Researcher: A methionine on a strand, with loops close by, marks this site on a phage head-tail adapter protein from Bacillaceae. The binder is a 91-residue helical minibinder.

Target: MRLPSEQVIQLVNKALRETFNDGILIYGQNKTKLSNTKKQIGKEFTQEGTLAFSELSAREQDYSFVDAMSRTLDLKLKTMYPPVLKGKLSNDYTVRIDNVEYNTVKIDRDPNNPYLYWYLQRVGVVNE

Starting binder: NRLIDAYIRELKEAKEEVKKRPPDPEDARDMIRFVRQVVINAMDARGHSPDEIIDALEALLDKSAKNFDAGNREELLRFIESAIEFLEELR

A model of the two together, with the target as the first chain:
């Protein structure tokens, strides 16, 4: 057995400060479904990916920002910024966690770390 | 075991992105950090100690067979595939 390098020890200890083990979100888009008479008959969710998250406590300024948009902040989450989203991150994802659907109020990128902050407003329970 | 399945899916998506579009050095470093974080999170979710996680990460780096170069597409793919195989065994 070799002793682990100091570099690996430090990387692991730093990574364990942010474990992203609180749950899994599914992100994607809802698309309007139309009948053959072009009447809107509903929405269809198309999953684009999944991410593990940590749940965060919202701060007063978070509530103030979302209230200024006439929206509600129901959930604030932190995820990694996955490489597959670089250059194609949307600001209007639909998010599902378990059986609950949310709309994205905004997504912020951490300026110093590859993290995303998701500000979500609850839509309701997903029916099948 | 939803978390481990989600982590495996995240790694498989990263592998396909590297295959489709070789990353520049900055993107490769971000990819390596992402893969490391996923492995660490998966082991933590299974209740492994930091020492066990350190040992596993050292072993994954040895399986890549060289000093890892962020610009070497084949080394990056090997690292990601080793991480996927490791998480499949955790499942």
């Amino acid at each position: 057995m070799r002793l682990p390098s100091e570099q690996v020890i430090q990387l692991v200890n730093k990574a364990l400060r942010e474990t992203f083990n609180d749950g899994i979100l599914i992100y994607g888009q809802n698309k309007t479904k139309l009948s053959n008479t072009k009447k809107q008959i509903g929405k269809e969710f198309t999953q684009e990916g999944t991410l593990a998250f940590s749940e965060l406590s919202a701060r007063e300024q978070d509530y103030s920002f979302v209230d200024a948009m006439s929206r509600t902040l129901d959930l604030k989450l932190k995820t990694m910024y996955p490489p597959v989203l670089k250059g194609k991150l949307s600001n209007d994802y639909t998010v599902r966690i378990d059986n609950v659907e949310y709309n994205t109020v905004k997504i912020d990128r951490d300026p110093n770390n590859p993290y995303l902050y998701w500000y979500l407003q609850r839509v309701g329970v997903v029916n099948e | 075991n939803r978390l481990i399945d989600a982590y495996i899916r995240e790694l498989k998506e990263a592998k396909e992105e590297v295959k489709k579009r070789p990353p520049d050095p900055e993107d490769a470093r971000d990819m390596i950090r992402f893969v490391r974080q996923v492995v660490i999170n998966a082991m933590d979710a299974r209740g492994h100690s930091p020492d066990e996680i350190i040992d596993a990460l050292e072993a994954l780096l040895d399986k890549s067979a060289k000093n890892f170069d962020a610009g070497n597409r084949e080394e990056l793919l090997r690292f990601i595939e080793s991480a996927i195989e490791f998480l499949e065994e955790l499942r």

Modeller: Every structure and binding outcome here is a computer prediction, not a measurement. Each trial is compared with the template, the best design so far.

Researcher: Binder M31, on helix 2, rests against target P83. Is M31I predicted to strengthen or weaken binding?

Modeller: It is predicted to strengthen it, so M31I joins the template. I31 still meets P83, and binder A14 now does too. The branched, less flexible side chain may fit the proline ring more snugly.

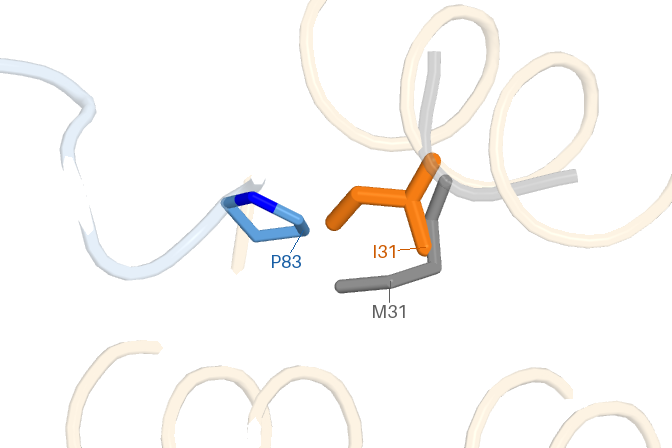
M31I beside target P83, with the old side chain gray, the new one orange and the target blue. Only one of the repeated predictions is pictured each time, with dashes for its possible hydrogen bonds; some don't hold up in repeat predictions, and the text doesn't count them.

Researcher: Binder I54, on helix 3, touches target I9 and V12, while loop residue N67 has no lasting contact. Does I54L/N67S improve affinity?

Modeller: No, predicted affinity drops, and the template stays. L54 adds target V8, but binder I40 loses target V12 and binder E58 loses target S5. Leucine may shift the packing along the target helix, though its effect can't be separated from that of N67S.

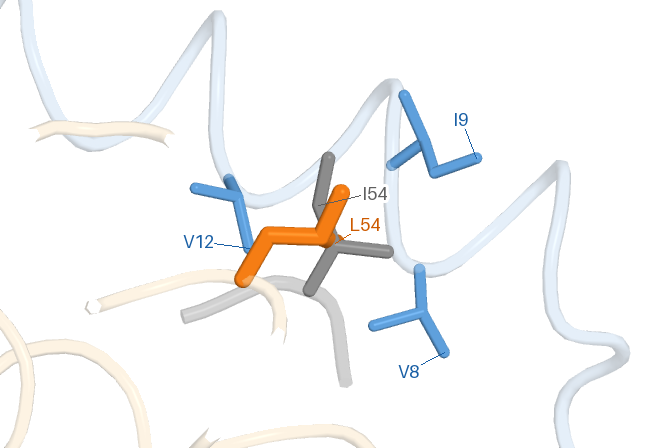
I54L with target V8, I9 and V12.

Researcher: Binder A6, on helix 1, lies against target I24. A6V: keep or toss?

Modeller: Either, as modelled binding is about the same, so the template keeps alanine. Valine also reaches target L51, while the salt bridge from binder R2 to target D98 disappears. Gains and losses may cancel.

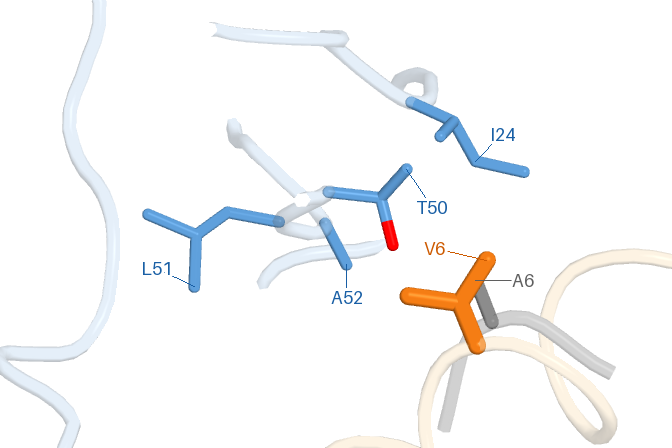
A6V with target I24, T50, L51 and A52.

Researcher: Binder N41, on helix 2, touches target T19 and hydrogen-bonds to the backbone there and at E18. Verdict on N41Q?

Modeller: Detrimental in the prediction, so N41 stays. Glutamine bonds to the backbone of target A15 and E18 and leans on F20, but gives up T19, as does binder Y7. The shorter amide probably matches the spacing of this target loop better.

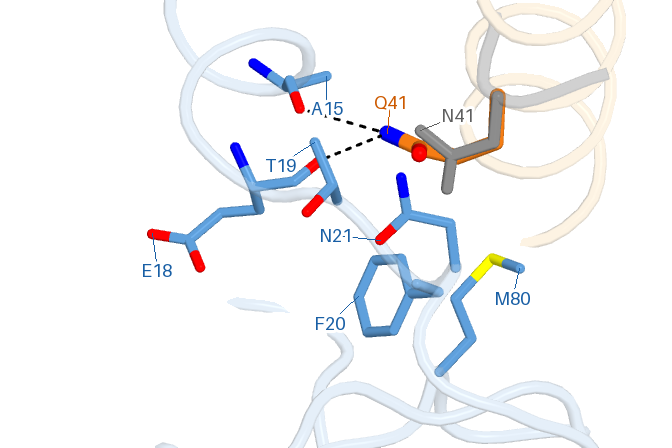
N41Q with target A15, E18, T19 and F20.

Researcher: On helix 1, binder A6 meets target I24, and binder E17 meets target P83 and V84. Should A6V/E17Y strengthen or weaken binding?

Modeller: Neither; predicted binding stays about level, and the pair is left out. V6 again adds target L51, with the bridge to target D98 again lost. Y17 holds only target P83, so its ring seems to find no extra surface.

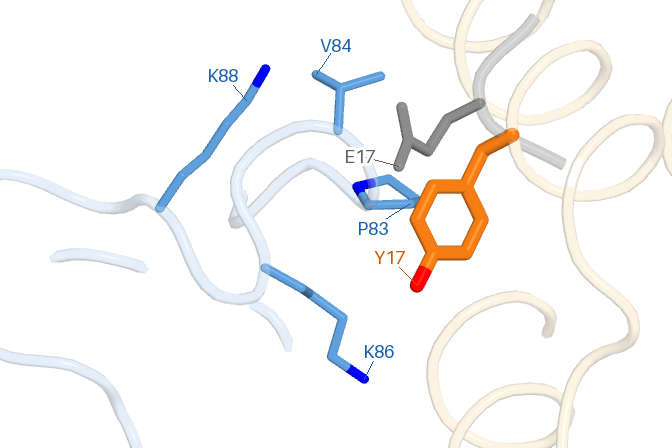
E17Y with target P83, V84, K86 and K88.

Researcher: On helix 2, binder F34 covers target M80, P82 and P83. Binder Q37 touches target A15, F20 and M80 and bonds to the backbone of A15 and E18. Binder A65, in a loop, has no stable contact. Does F34S/Q37N/A65S improve affinity?

Modeller: No, computed affinity drops, and none is kept. S34 only grazes target M80, N37 touches M80 without the backbone bonds, and S65 stays uninvolved. Lost hydrophobic bulk and an amide that falls short are both plausible causes, but neither is isolated.

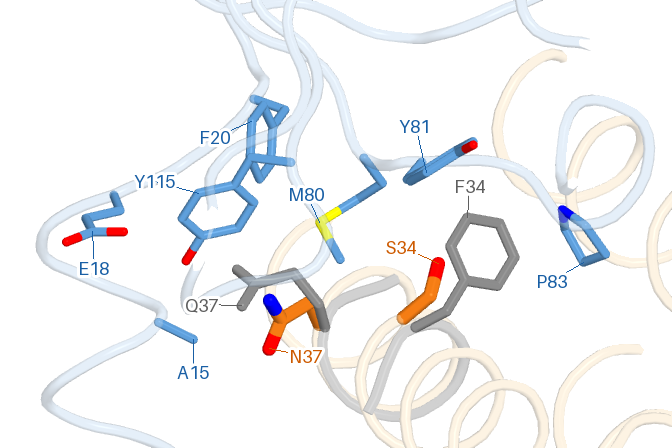
F34S and Q37N with target A15, E18, F20, M80 and P83.

Researcher: Binder E58, on helix 3, lies against target S5 and V8 and hydrogen-bonds to the serine. Keep or toss E58L?

Modeller: Either; expected binding hardly moves, and E58 remains. Leucine can't make the hydrogen bond but touches both residues, which suggests that the bond is worth little or that nonpolar contact makes up for it.

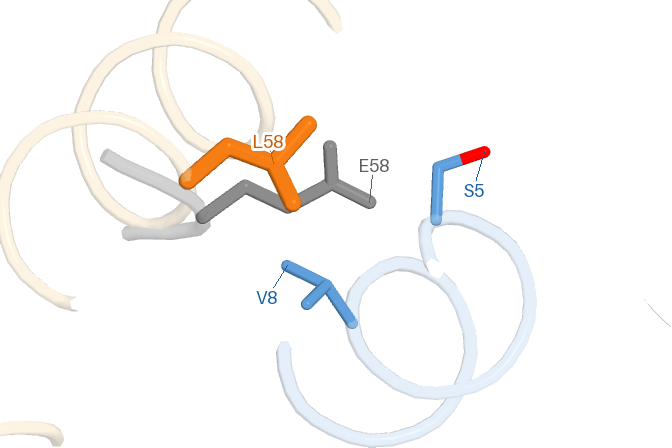
E58L with target S5 and V8.

Researcher: Binder E10, on helix 1, rests on target L51 and bonds to the backbone of target A52. Verdict on E10A?

Modeller: Predicted to be detrimental, so E10 stays. Alanine makes no lasting contact, and neighbouring binder R9 loses its bond to target T50. Glutamate probably fastens helix 1 to this strand, its carboxylate accepting a backbone hydrogen bond.

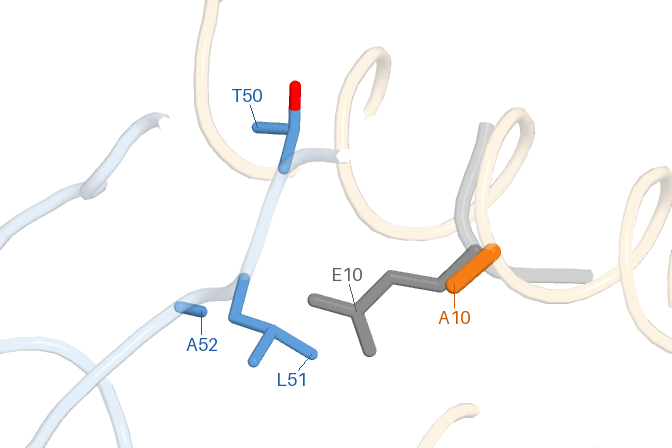
E10A with target T50, L51 and A52.

Researcher: Binder A45, on helix 2, and loop residues F68 and D69 all lack consistent target contact. Is A45Y/F68P/D69E predicted to strengthen or weaken binding?

Modeller: It is predicted to strengthen it, and all three enter the template. Y45 reaches target N21, and binder R21 gains a bond to the backbone of target P83. P68 and E69 remain off the interface. Tyrosine may extend the contact surface, or proline may stiffen the loop, but the credit belongs to the group.

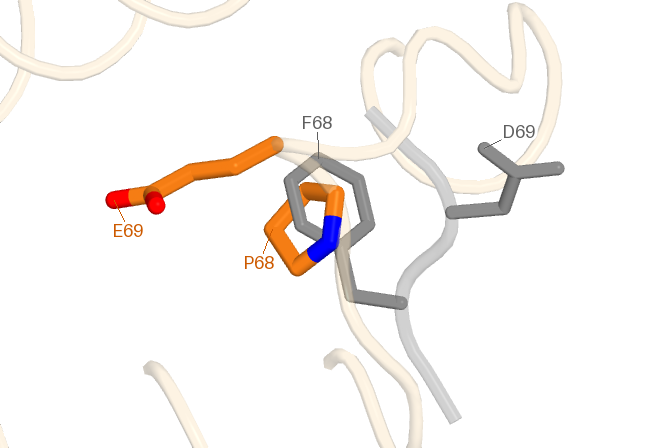
F68P and D69E, with the old binder overlaid on the new pose and no target residue near enough to draw.

Researcher: Binder R33, on helix 2, bonds to target N113, touches P114 and sits near the like charge of target K14. Does R33E improve affinity?

Modeller: No, predicted affinity is steady, so R33 remains. E33 keeps P114 but loses N113 and forms no bridge to K14. Binder D27 also loses its salt bridge to target K86. Those losses may offset any relief from repulsion.

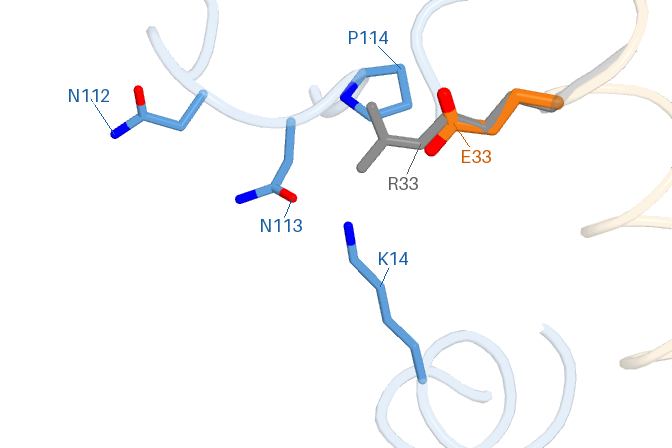
R33E with target K14, N112, N113 and P114.

Researcher: Binder E13, on helix 1, just brushes target G49, T50 and V84. E13R: keep or toss?

Modeller: Toss; modelled binding worsens. Arginine bonds to target Y27 and the E48 backbone and touches V84, but binder E10 moves from target L51 and A52 to T50. The new bonds may come at the cost of a more valuable anchor.

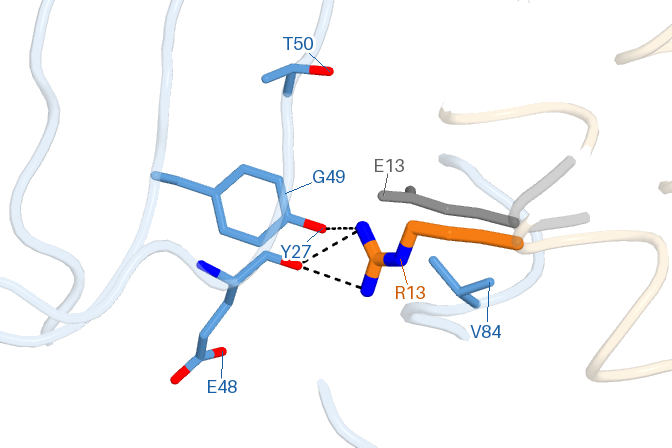
E13R with target Y27, E48, G49, T50 and V84.

Researcher: Binder Y7, on helix 1, touches target A52 and bonds to target N21 and the F20 backbone. Binder I40, on helix 2, meets target V12, A15 and L16. Verdict on Y7W/I40V?

Modeller: Beneficial in the prediction, and both are carried forward. W7 keeps A52 without those hydrogen bonds, while V40 keeps A15 and L16 but not V12. The contacts don't explain the gain, and either mutation could be responsible.

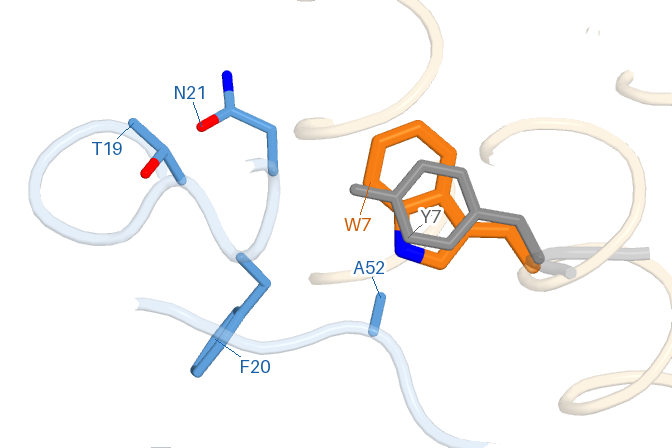
Y7W with target T19, F20, N21 and A52.

Researcher: Binder E10 still holds target L51 and the A52 backbone, and binder I53, on helix 3, touches target V12. Should E10A/I53L strengthen or weaken binding?

Modeller: It is predicted to weaken it greatly, so the template stands. L53 adds target L16, but A10 lets go of the strand and binder R9 again loses target T50. E10A probably contributes, given its earlier result alone; I53L may add to the damage.

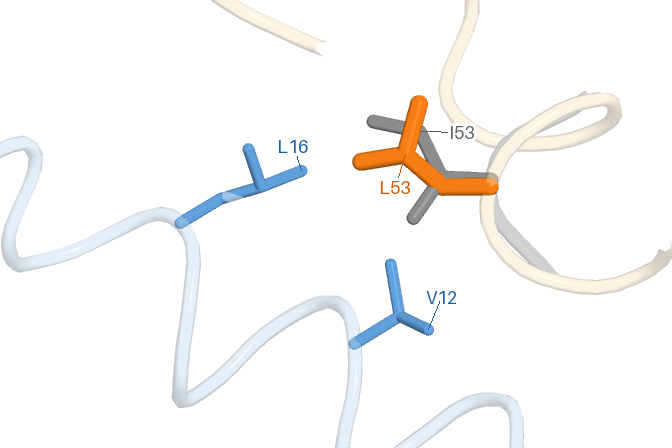
I53L with target V12 and L16.

Researcher: Binder E17 still lies against target P83 and V84. Does E17Y alone improve affinity?

Modeller: No, computed affinity holds steady, and E17 is retained. Tyrosine touches the same residues. With the earlier paired trial, this suggests that the position has little preference between a carboxylate and an aromatic ring.

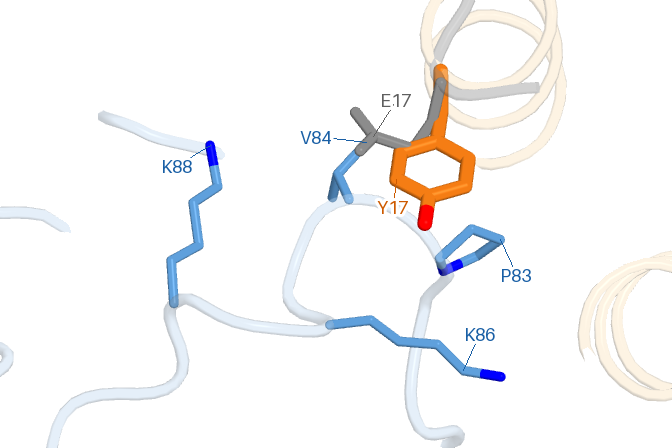
E17Y beside target P83, V84, K86 and K88.

Researcher: Binder F34 sits over target M80, P82 and P83. Keep or toss F34I?

Modeller: Keep; predicted binding improves, making this the template. I34 retains M80 and P83 and trades P82 for target P114, which binder D30 now touches too. This methionine and proline patch seems to need hydrophobic bulk of a fitting shape, without requiring an aromatic ring.

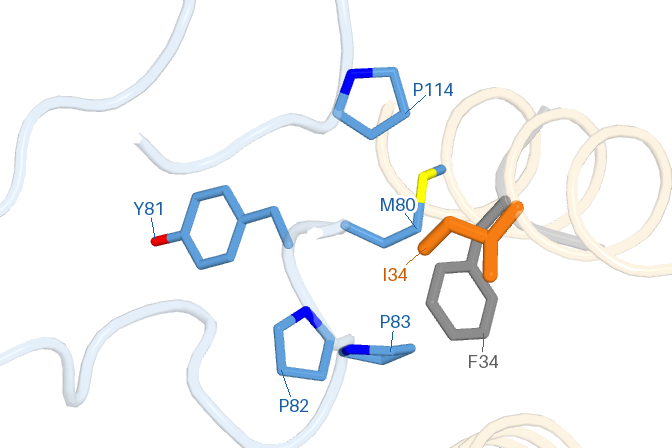
F34I with target M80, Y81, P82, P83 and P114.

Researcher: Binder R9, on helix 1, bonds to target T50, and binder I53 touches target V12. Verdict on R9L/I53W?

Modeller: Strongly detrimental as modelled, so neither is kept. L9 touches T50 without the bond. W53 spreads onto target L16, which binder V40 and D44 both lose, and binder Q37 loses its bond to the target A15 backbone. Tryptophan may crowd helix 2 away. However, both trials that mutate position 53 also lose the T50 bond, so the blame is uncertain.

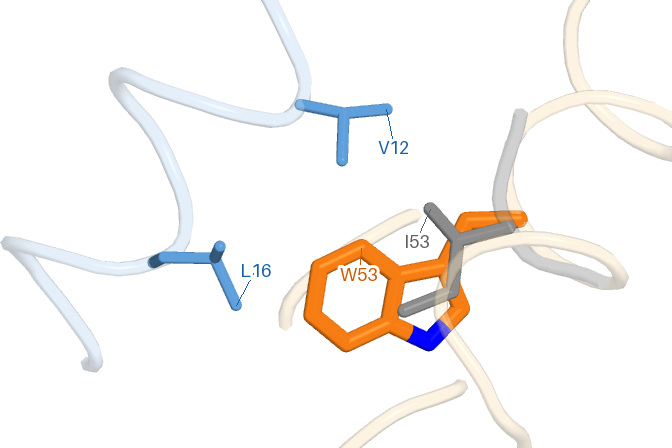
I53W with target V12 and L16.

Researcher: Which design is best overall?

Modeller: The one carrying Y7W/M31I/F34I/I40V/A45Y/F68P/D69E. Its predicted binding is far better than the starting binder's, and its interface is modelled with confidence.

Final binder: NRLIDAWIRELKEAKEEVKKRPPDPEDARDIIRIVRQVVVNAMDYRGHSPDEIIDALEALLDKSAKNPEAGNREELLRFIESAIEFLEELR

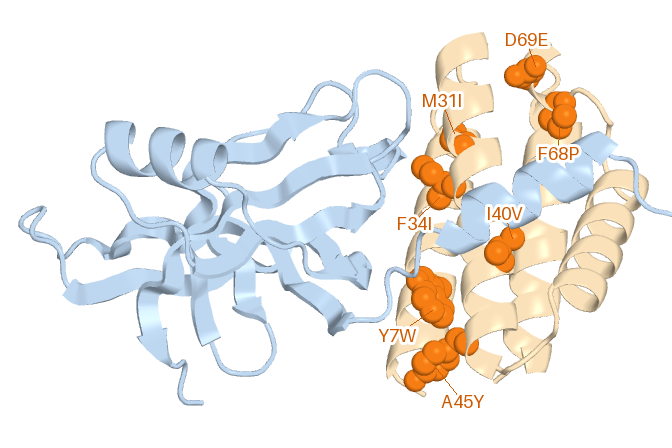
The final complex, with the target pale blue, the binder pale orange and side chains that differ from the start as orange spheres.

Researcher: What does this target want from a binder?

Modeller: The predictions favor branched hydrophobic side chains on the patch formed by target M80, P83 and P114, with isoleucine at binder positions 31 and 34 each supported by a single mutation. Along the target helix from V8 to L16, the best design uses compact aliphatic residues: binder V40, I53, I54 and L57. Binder W7 and Y45, near target N21, are supported only as parts of groups.

They also favor polar side chains sized to reach the target backbone: binder E10 for target A52, binder N41 for the target loop at E18 and T19, and probably binder Q37 for target A15. Binder positions 6, 17, 33 and 58 tolerate the replacements tried.

They argue against removing binder E10, placing arginine at position 13 or lengthening N41. With less certainty, they also disfavor shrinking binder positions 34 and 37 together, or replacing I53 or I54. A new contact appears to be worth little if it displaces one that already holds the interface together.